# A nanobody against a bacterial YCII-related domain

The surface this nanobody covers is a helical patch and an adjoining strand on a bacterial YCII-related domain-containing protein, where hydrophobic side chains lie among glutamates. Nothing here was measured: structures and effects on binding are all computed predictions.

Target sequence: MYIVNLNYIKEVSEVEKHLEEHIKFLEKYYEMGKFICSGRKNPRTGGVILLNAESLSEVEKIILEDPFNINEIAEYEITEFFPTKYNKNFKIFVE

Starting nanobody: QVQLQESGGGLVQAGGSLRLSCAASGSDSDIAFMGWYRQAPGKEREQVAGITVFGIIAYADSVKGRFTISRDNDTVYLQMNSLKPEDTAVYYCAARPWGQLTSGGRNLYWGQGTQVTVSS

The two are predicted to dock like this:
């Protein structure tokens, strides 16, 4: 399971120009069952995506499809972790 | 270590066209991203266009409809049409190998640049 931490490297006004296409990218991967949840950080310095993927290479492929990546809106930090403890209602996302 | 070689710059009249090319070599892994950047005297370097290994493309607003980026393996091209004097700059090729996102950064390798001069 992966945490993708996005940090904005441009002003929020530039972020907003690409936000609609970023949301379409998110919707694609929610529909595929890869994305578990995502949200804006507080303060609004970026976002976080929690996802399932088969490998780190798959995560990097997904990131290349993000409009925020090619337009240089955000930098990405990827953390892989293995859920060993979780709320019973989260079990459906644990492989 | 990625090495980048630009070509195709020069002097052109306003309204003219140029085609830039850049070949990447020396990478042990596939090149995930290639792009063109430019820097005019006294200005910051700006992204002109980018293309991923999967064919995802982005353009700066100032060049949309006039410039076309394309890619063939590890060679990237920039077709520049309807050139204007404000397009005068040094144009840089840049590339990012696959796997660089795990380092928490954007590690771009840079070419030495090619001069584009558009006369009025």
């Amino acid at each position: 399971m992966y945490i993708v931490n996005l940090n904005y490297i441009k002003e929020v006004s530039e972020v907003e120009k690409h936000l609609e296409e970023h949301i379409k990218f998110l919707e694609k991967y929610y529909e595929m069952g890869k994305f578990i949840c995502s949200g804006r950080k507080n303060p609004r310095t970026g976002g976080v995506i929690l996802l399932n993927a088969e490998s780190l290479s798959e995560v990097e492929k997904i990131i290349l499809e993000d409009p925020f990546n090619i337009n240089e809106i955000a930098e990405y930090e990827i953390t892989e972790f293995f859920p060993t403890k979780y709320n019973k209602n989260f079990k459906i996302f644990v492989e | 270590q990625v090495q980048l070689q630009e070509s195709g710059g020069g002097l052109v009249q306003a309204g003219g066209s140029l085609r830039l090319s850049c070949a990447a070599s020396g990478s042990d892994s596939d090149i995930a991203f290639m792009g063109w950047y430019r820097q005019a005297p006294g200005k910051e370097r700006e992204q002109v266009a980018g293309i991923t290994v999967f064919g995802i493309i982005a353009y700066a607003d100032s060049v949309k409809g006039r410039f076309t980026i394309s890619r063939d393996n590890d060679t990237v091209y920039l077709q520049m049409n309807s050139l204007k004097p404000e397009d005068t700059a040094v144009y840089y090729c840049a590339a990012r190998p696959w796997g660089q996102l795990t380092s928490g950064g954007r590690n771009l390798y840079w070419g030495q640049g090619t001069q584009v001069t558009v006369s009025s």

Numbering is sequential along each chain, with no antibody scheme. All mutations are in the nanobody, and each mutant is compared with the parent, the best design up to that point.

## CDR3 and the helix bearing the target's Glu60

Q: What does Gln100→Gly do in CDR3?

A: It is expected to leave affinity about unchanged. Gln100 only grazes the target's Glu60, as does glycine, so the side chain seems to contribute little. The parent stays.

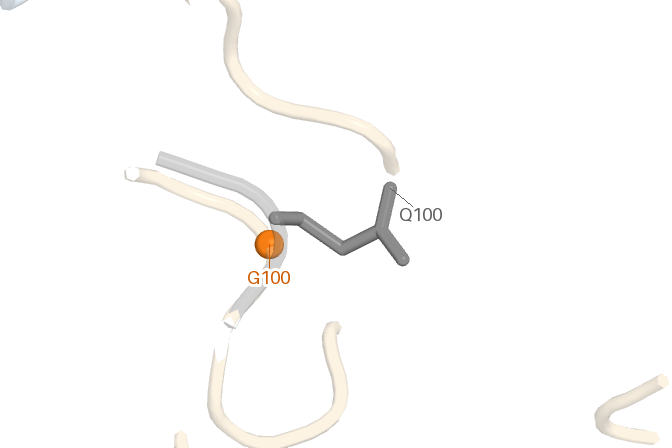
Gln100→Gly, with the old side chain gray and the new residue orange; target residues, blue in these close-ups, are too distant to appear here. Each close-up shows one of several predicted models, with close polar atoms joined by dashes; the text counts only contacts that most of the models share.

Q: How does the combination of Phe54→Met, Leu101→Met and Leu108→Ile fare?

A: It is expected to reduce affinity and is dropped. In the parent, Phe54 of CDR2 lies against the target's Lys61 and Leu64. In CDR3, Leu101 meets target Glu60 and Ile63, while Leu108 skims target Glu72. The mutant cannot be placed reliably. Flexible methionines may fit less snugly, but no mutation is isolated.

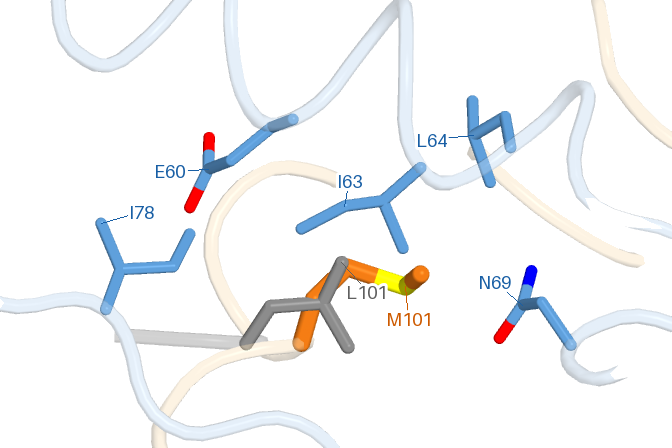
Leu101→Met beside target Glu60, Ile63 and Leu64.

Q: What follows from adding a methyl group with Gly99→Ala?

A: A large reduction in affinity is expected, so glycine stays. Its backbone donates or accepts a hydrogen bond with the target's Glu60, and with alanine the model finds no dependable binding mode. The loop may need a backbone shape that glycine adopts most easily.

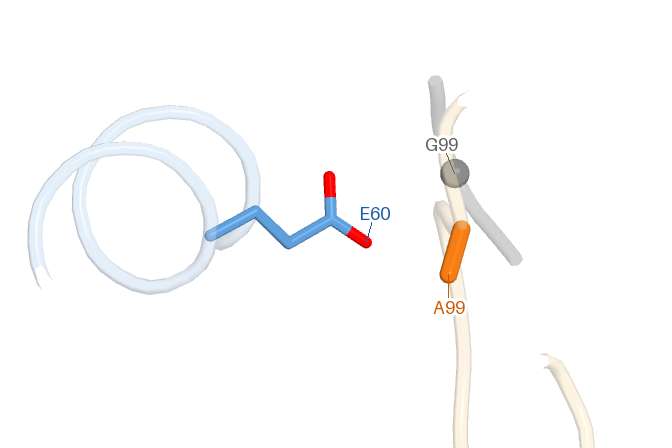
Gly99→Ala beside target Glu60.

Q: What happens with Trp98→Phe, Leu101→Thr and Ser103→Ile together?

A: They are expected to enhance affinity, and this mutant becomes the parent. Phe98 covers the target's Glu60, Lys61 and Leu64, as tryptophan did. Thr101 trades leucine's contacts for target Leu56 and a backbone-to-backbone hydrogen bond with target Ile78. Ser103 had no lasting partner, whereas Ile103 rests against target Glu60, Ile63 and Tyr76 and bonds to Tyr76, also backbone to backbone.

The nanobody's Gln100 gains a backbone hydrogen bond to target Glu60, and its Thr102 now meets target Glu75. CDR3 appears to pair with the target's strand while covering hydrophobic surface, though no single mutation can take the credit.

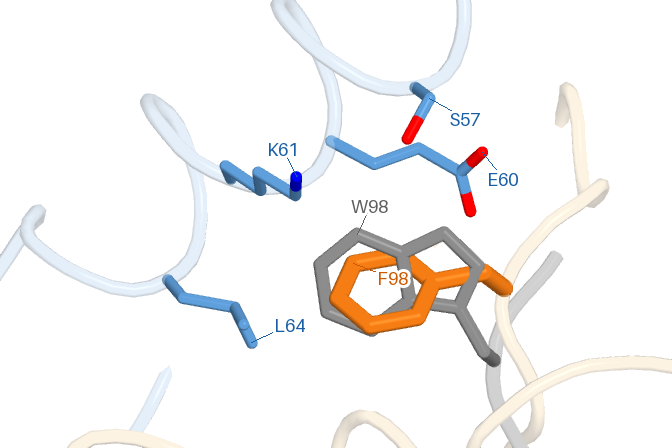
Trp98→Phe among target Ser57, Glu60, Lys61 and Leu64.

## Around the target's Leu64 and Ile70

Q: What is the effect of Phe33→Pro, Arg96→Lys and Gly105→Thr?

A: This set is expected to reduce affinity sharply and is discarded. In the parent, Phe33 of CDR1 touches the target's Ile70, Arg96 forms a salt bridge with target Glu60, and Gly105 brushes target Ile9 and Glu75. The mutant's placement is uncertain. Proline could distort CDR1, and lysine has less reach than arginine, but the effects cannot be separated.

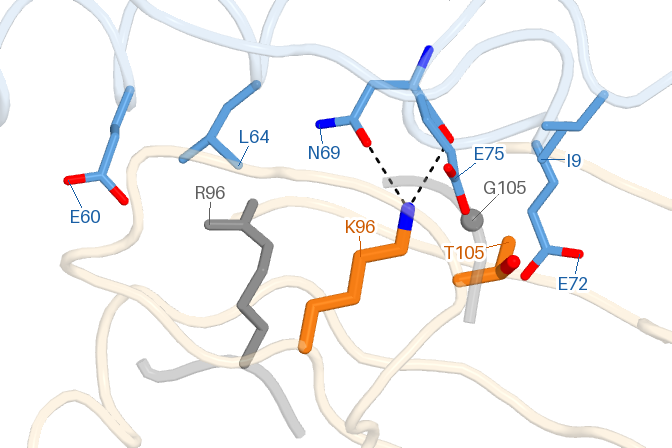
Gly105→Thr and Arg96→Lys, with target Ile9, Glu60, Glu72 and Glu75.

Q: What does Phe98→Arg do beside the target's Glu60?

A: Affinity is expected to fall steeply, and Phe98 is kept. No trustworthy complex emerges. Although arginine could in principle pair with Glu60, the ring it replaces also covers the target's Lys61 and Leu64. This site probably needs a broad nonpolar face more than a charge.

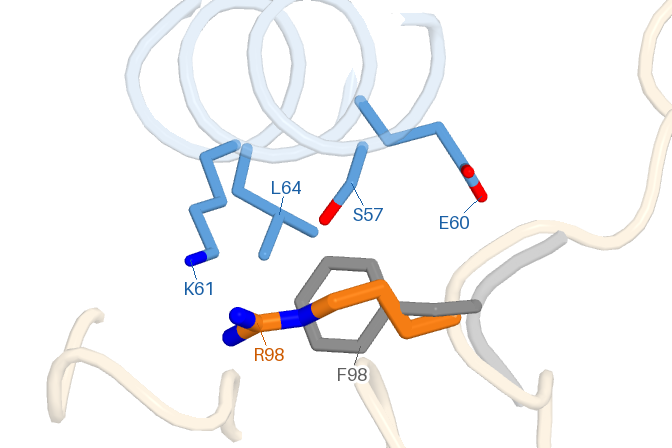
Phe98→Arg laid onto the parent's pose, near target Glu60, Lys61 and Leu64.

Q: How do Ala32→His, Thr52→Val and Ala58→Trp fare together?

A: They are expected to reduce affinity greatly, leaving the parent in place. Ala32 in CDR1 and Thr52 in CDR2 sit against the target's Leu64, and Ala58 in CDR2 against its Ile70. The model cannot settle on a position for the mutant. Rings replacing closely seated methyl groups may cause crowding, although valine could also contribute.

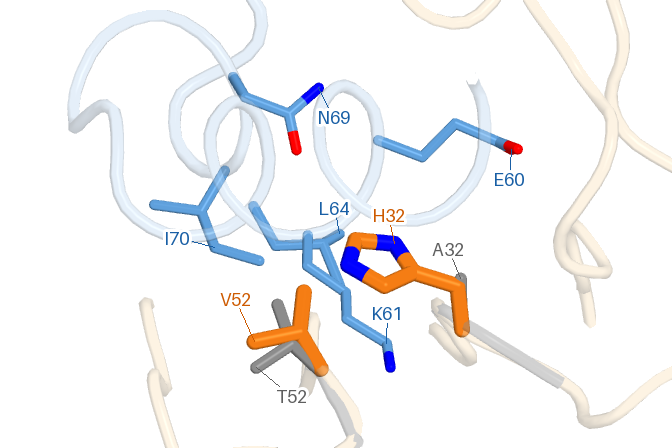
Ala32→His and Thr52→Val laid onto the parent's pose, near target Leu64, Asn69 and Ile70.

Q: What about Gly50→Tyr, Phe98→Asn and Ile103→Tyr?

A: The expected result is much weaker binding, and none is kept. The parent's Gly50, in CDR2, lies just within reach of the target's Ile70, while Phe98 and Ile103 cover target Leu64 and Ile63 respectively. The mutant has no reliable docked structure. Asparagine removes a nonpolar face and the tyrosines add bulk, and either change could matter.

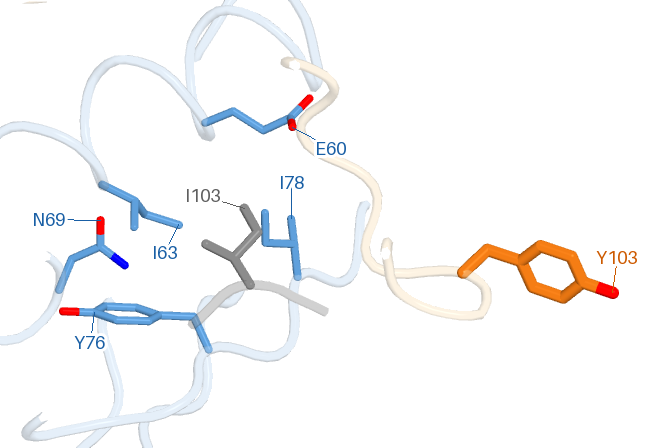
Ile103→Tyr laid onto the parent's pose, near target Glu60, Ile63 and Tyr76.

## CDR3 near the target's Glu72, and the CDR2 contacts

Q: What does Gly105→Pro do in CDR3?

A: It is expected to enhance affinity greatly, giving a new parent. Glycine only brushed the target's Ile9 and Glu75, whereas proline nestles against its Ile9 and Glu72. The neighboring nanobody residue, Arg106, gains a salt bridge with target Glu75. Proline probably both fills space and holds the loop in a shape suited to the target.

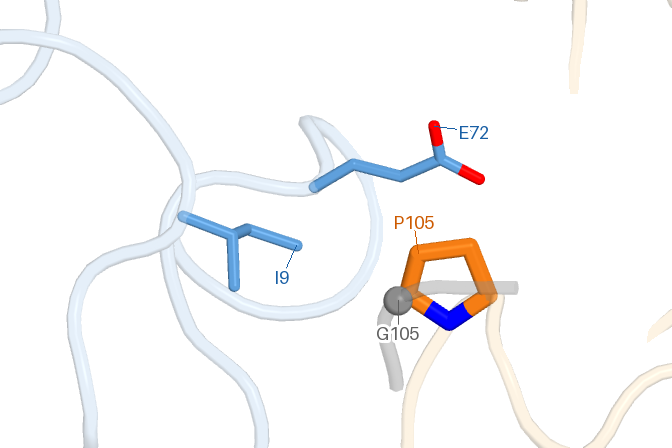
Gly105→Pro beside target Ile9 and Glu72.

Q: What comes of Phe54→Trp, Ile56→Thr and Gly99→Ser?

A: Together they are expected to reduce affinity severely, so the parent stands. No convincing complex is modelled. Tryptophan enlarges the ring against the target's Lys61 and Leu64, and threonine shrinks the nonpolar contact that Ile56 made with target Glu65 and Ile70. Serine replaces the glycine bonded to target Glu60, which might suffice, given the earlier alanine result.

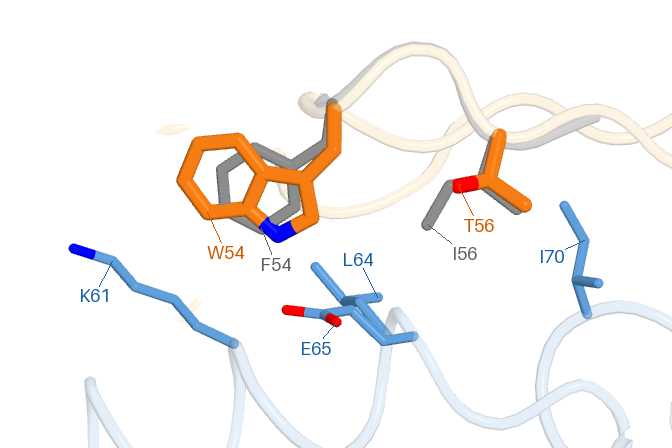
Phe54→Trp and Ile56→Thr, with target Lys61, Leu64, Glu65 and Ile70.

Q: How does a mutant with Phe54→Val, Gln100→Gly and Pro105→Val compare?

A: Reduced affinity is expected, and it is set aside. Val54 keeps the target's Leu64 but loses Lys61, and Val105 keeps target Glu72 but loses Ile9. The nanobody's Thr102 also leaves target Glu75. Gly100 preserves the backbone bond to target Glu60, making the valines the likelier cause.

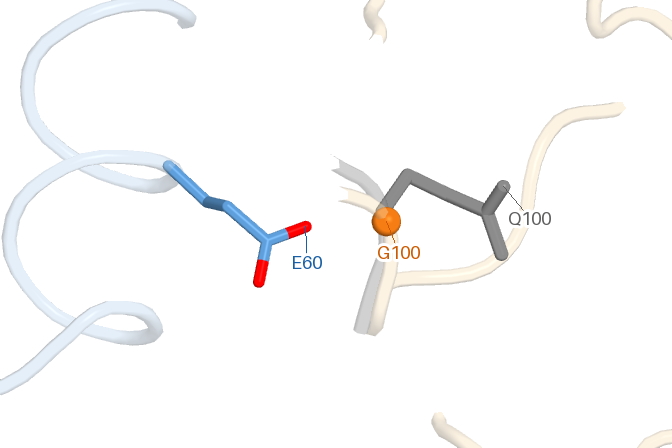
Gln100→Gly beside target Glu60.

## The target's strand and its neighboring helices

Q: What results from Phe54→Tyr, Thr101→Lys and Arg106→Leu?

A: These mutations are expected to reduce affinity and are not retained. Tyr54 still meets the target's Lys61 and Leu64, and Lys101 keeps both target Leu56 and the backbone bond to Ile78. Leu106 touches target Glu75 but cannot form arginine's salt bridge. That loss is a plausible cause, though it is not tested alone.

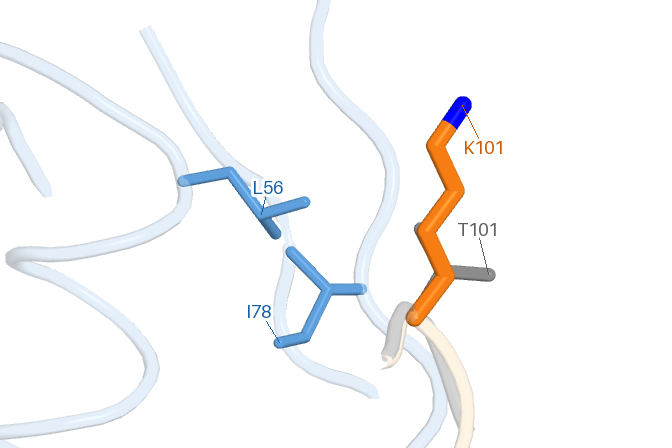
Thr101→Lys beside target Leu56 and Ile78.

Q: What happens with Ile57→Val, Arg96→Leu and Gly99→Arg?

A: Affinity is expected to drop, so the parent remains. Position 57 in CDR2 skims the target's Ile70 either way. Arg96, which in this parent only grazes target Leu64 and Asn69, gives way to a leucine with no stable partner. Arg99 keeps the backbone bond to target Glu60, while the nanobody's Thr102 loses target Glu75. These small changes explain little, and replacing glycine may strain the loop.

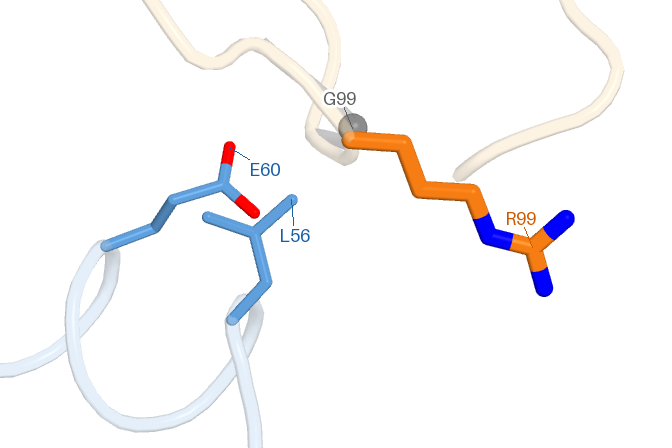
Gly99→Arg beside target Leu56 and Glu60.

Q: What is the outcome of Phe33→Ile, Gly50→Phe and Thr102→Tyr?

A: The trio is expected to reduce affinity and is dropped. Phe50 reaches the target's Ile70 more fully than glycine, and Tyr102 adds a hydrogen bond to target Glu75. Ile33, however, only brushes target Leu64 and Ile70, giving up phenylalanine's firmer contact with Ile70. The new contacts may not repay that loss, or may disturb the fit.

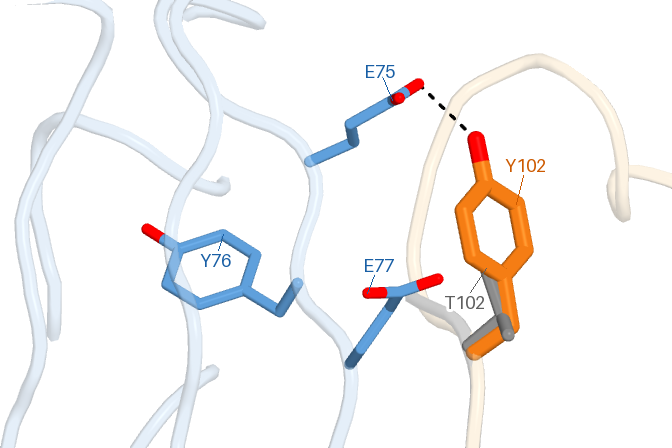
Thr102→Tyr beside target Glu75, Tyr76 and Glu77.

Q: What does Gln100→Gly do alone in the present parent?

A: No appreciable change in affinity is expected, and Gln100 stays. The bond to the target's Glu60 uses the nanobody's backbone, so glycine preserves it. The nanobody's Thr102 loses target Glu75 without evident cost, suggesting that this contact is minor.

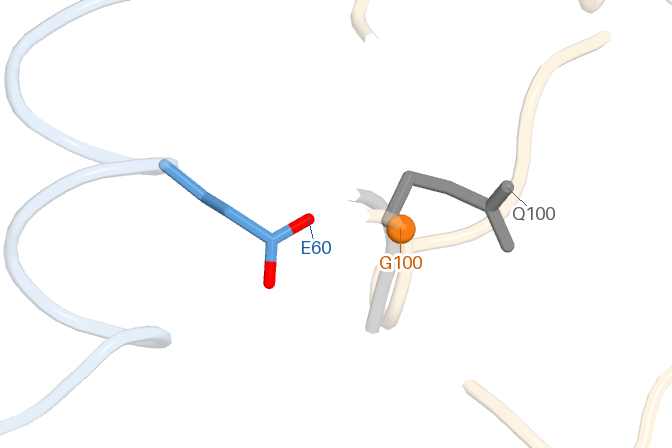
Gln100→Gly next to target Glu60.

Q: And Gly99→Lys on its own?

A: Lysine is expected to reduce affinity, so Gly99 remains. The backbone bond to the target's Glu60 survives, and the nanobody's Arg106 even gains contact with target Glu75, so the contacts do not explain the result. Alanine, in an earlier parent, fared worse despite being smaller, which points to backbone geometry more than simple bulk.

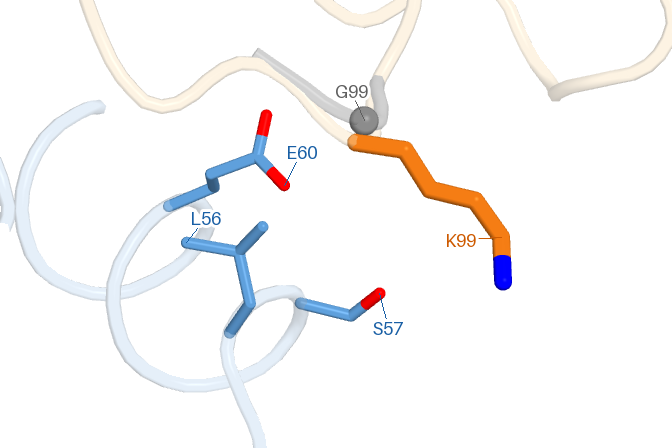
Gly99→Lys near target Leu56, Ser57 and Glu60.

## CDR2 beside the target's Ile70

Q: What does Thr52→Leu do?

A: It is expected to reduce affinity substantially and is discarded. Threonine touches the target's Leu64, and leucine extends to target Ile70 as well, but the nanobody's Phe33 then loses Ile70. The longer side chain seems to displace a useful neighbor.

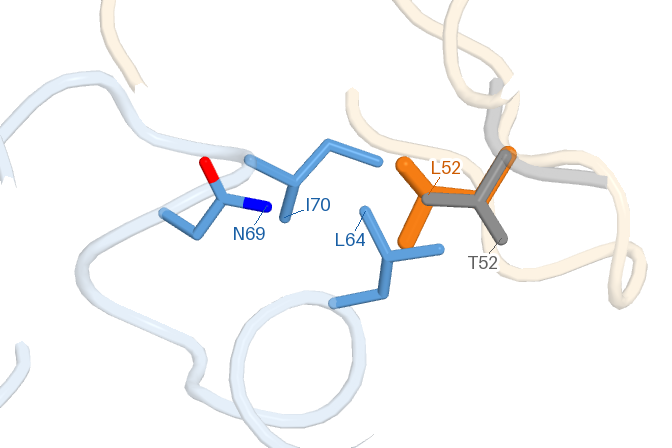
Thr52→Leu among target Leu64, Asn69 and Ile70.

Q: What is the effect of Ile57→Gln?

A: Affinity is expected to stay about the same, as does the parent. Both residues make only glancing contact with the target's Ile70, which probably explains why a polar side chain is tolerated.

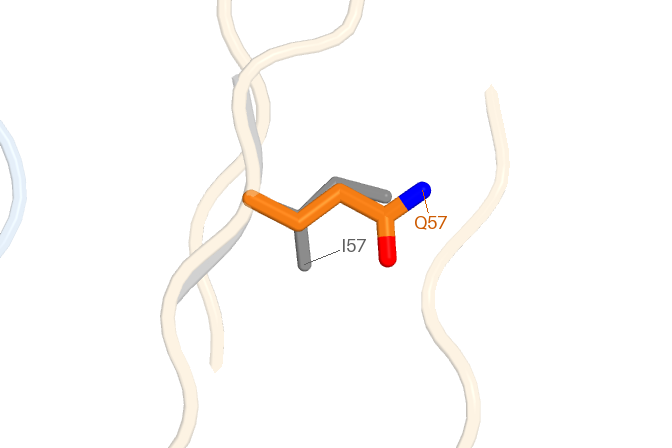
Ile57→Gln, with no target residue near enough to be drawn.

## What this surface asks of a binder

The best design carries Trp98→Phe, Leu101→Thr, Ser103→Ile and Gly105→Pro, and is expected to bind far more strongly than the starting nanobody.

Final sequence: QVQLQESGGGLVQAGGSLRLSCAASGSDSDIAFMGWYRQAPGKEREQVAGITVFGIIAYADSVKGRFTISRDNDTVYLQMNSLKPEDTAVYYCAARPFGQTTIGPRNLYWGQGTQVTVSS

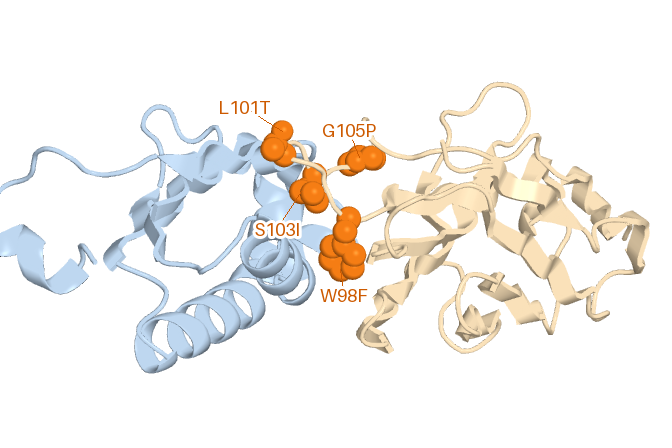
The final complex, with the target pale blue, the nanobody pale orange and side chains that differ from the start as orange spheres.

The predictions favor a closely fitted, largely nonpolar cover over the target's Leu64 and Ile70. The nanobody supplies aromatic rings at 33, 54 and 98, isoleucine at 56, and compact residues at 32, 52 and 58. Its framework residues Tyr37 and Gln47, never varied, hydrogen bond to target Glu72 and the Ile70 backbone respectively.

In CDR3, the models favor glycine at 99 beside target Glu60, and backbone pairing of Thr101 and Ile103 with target Ile78 and Tyr76, with Ile103 also covering target Ile63. Proline at 105, against target Ile9 and Glu72, gives the clearest predicted gain from one mutation, accompanied by a salt bridge from Arg106 to target Glu75. Nanobody positions 57 and 100 appear tolerant.

The predictions argue against replacing Gly99, putting a charge at 98, or crowding Phe33 with a longer residue at 52. Neither positive charge near a target glutamate nor an extra contact is enough by itself to raise predicted affinity.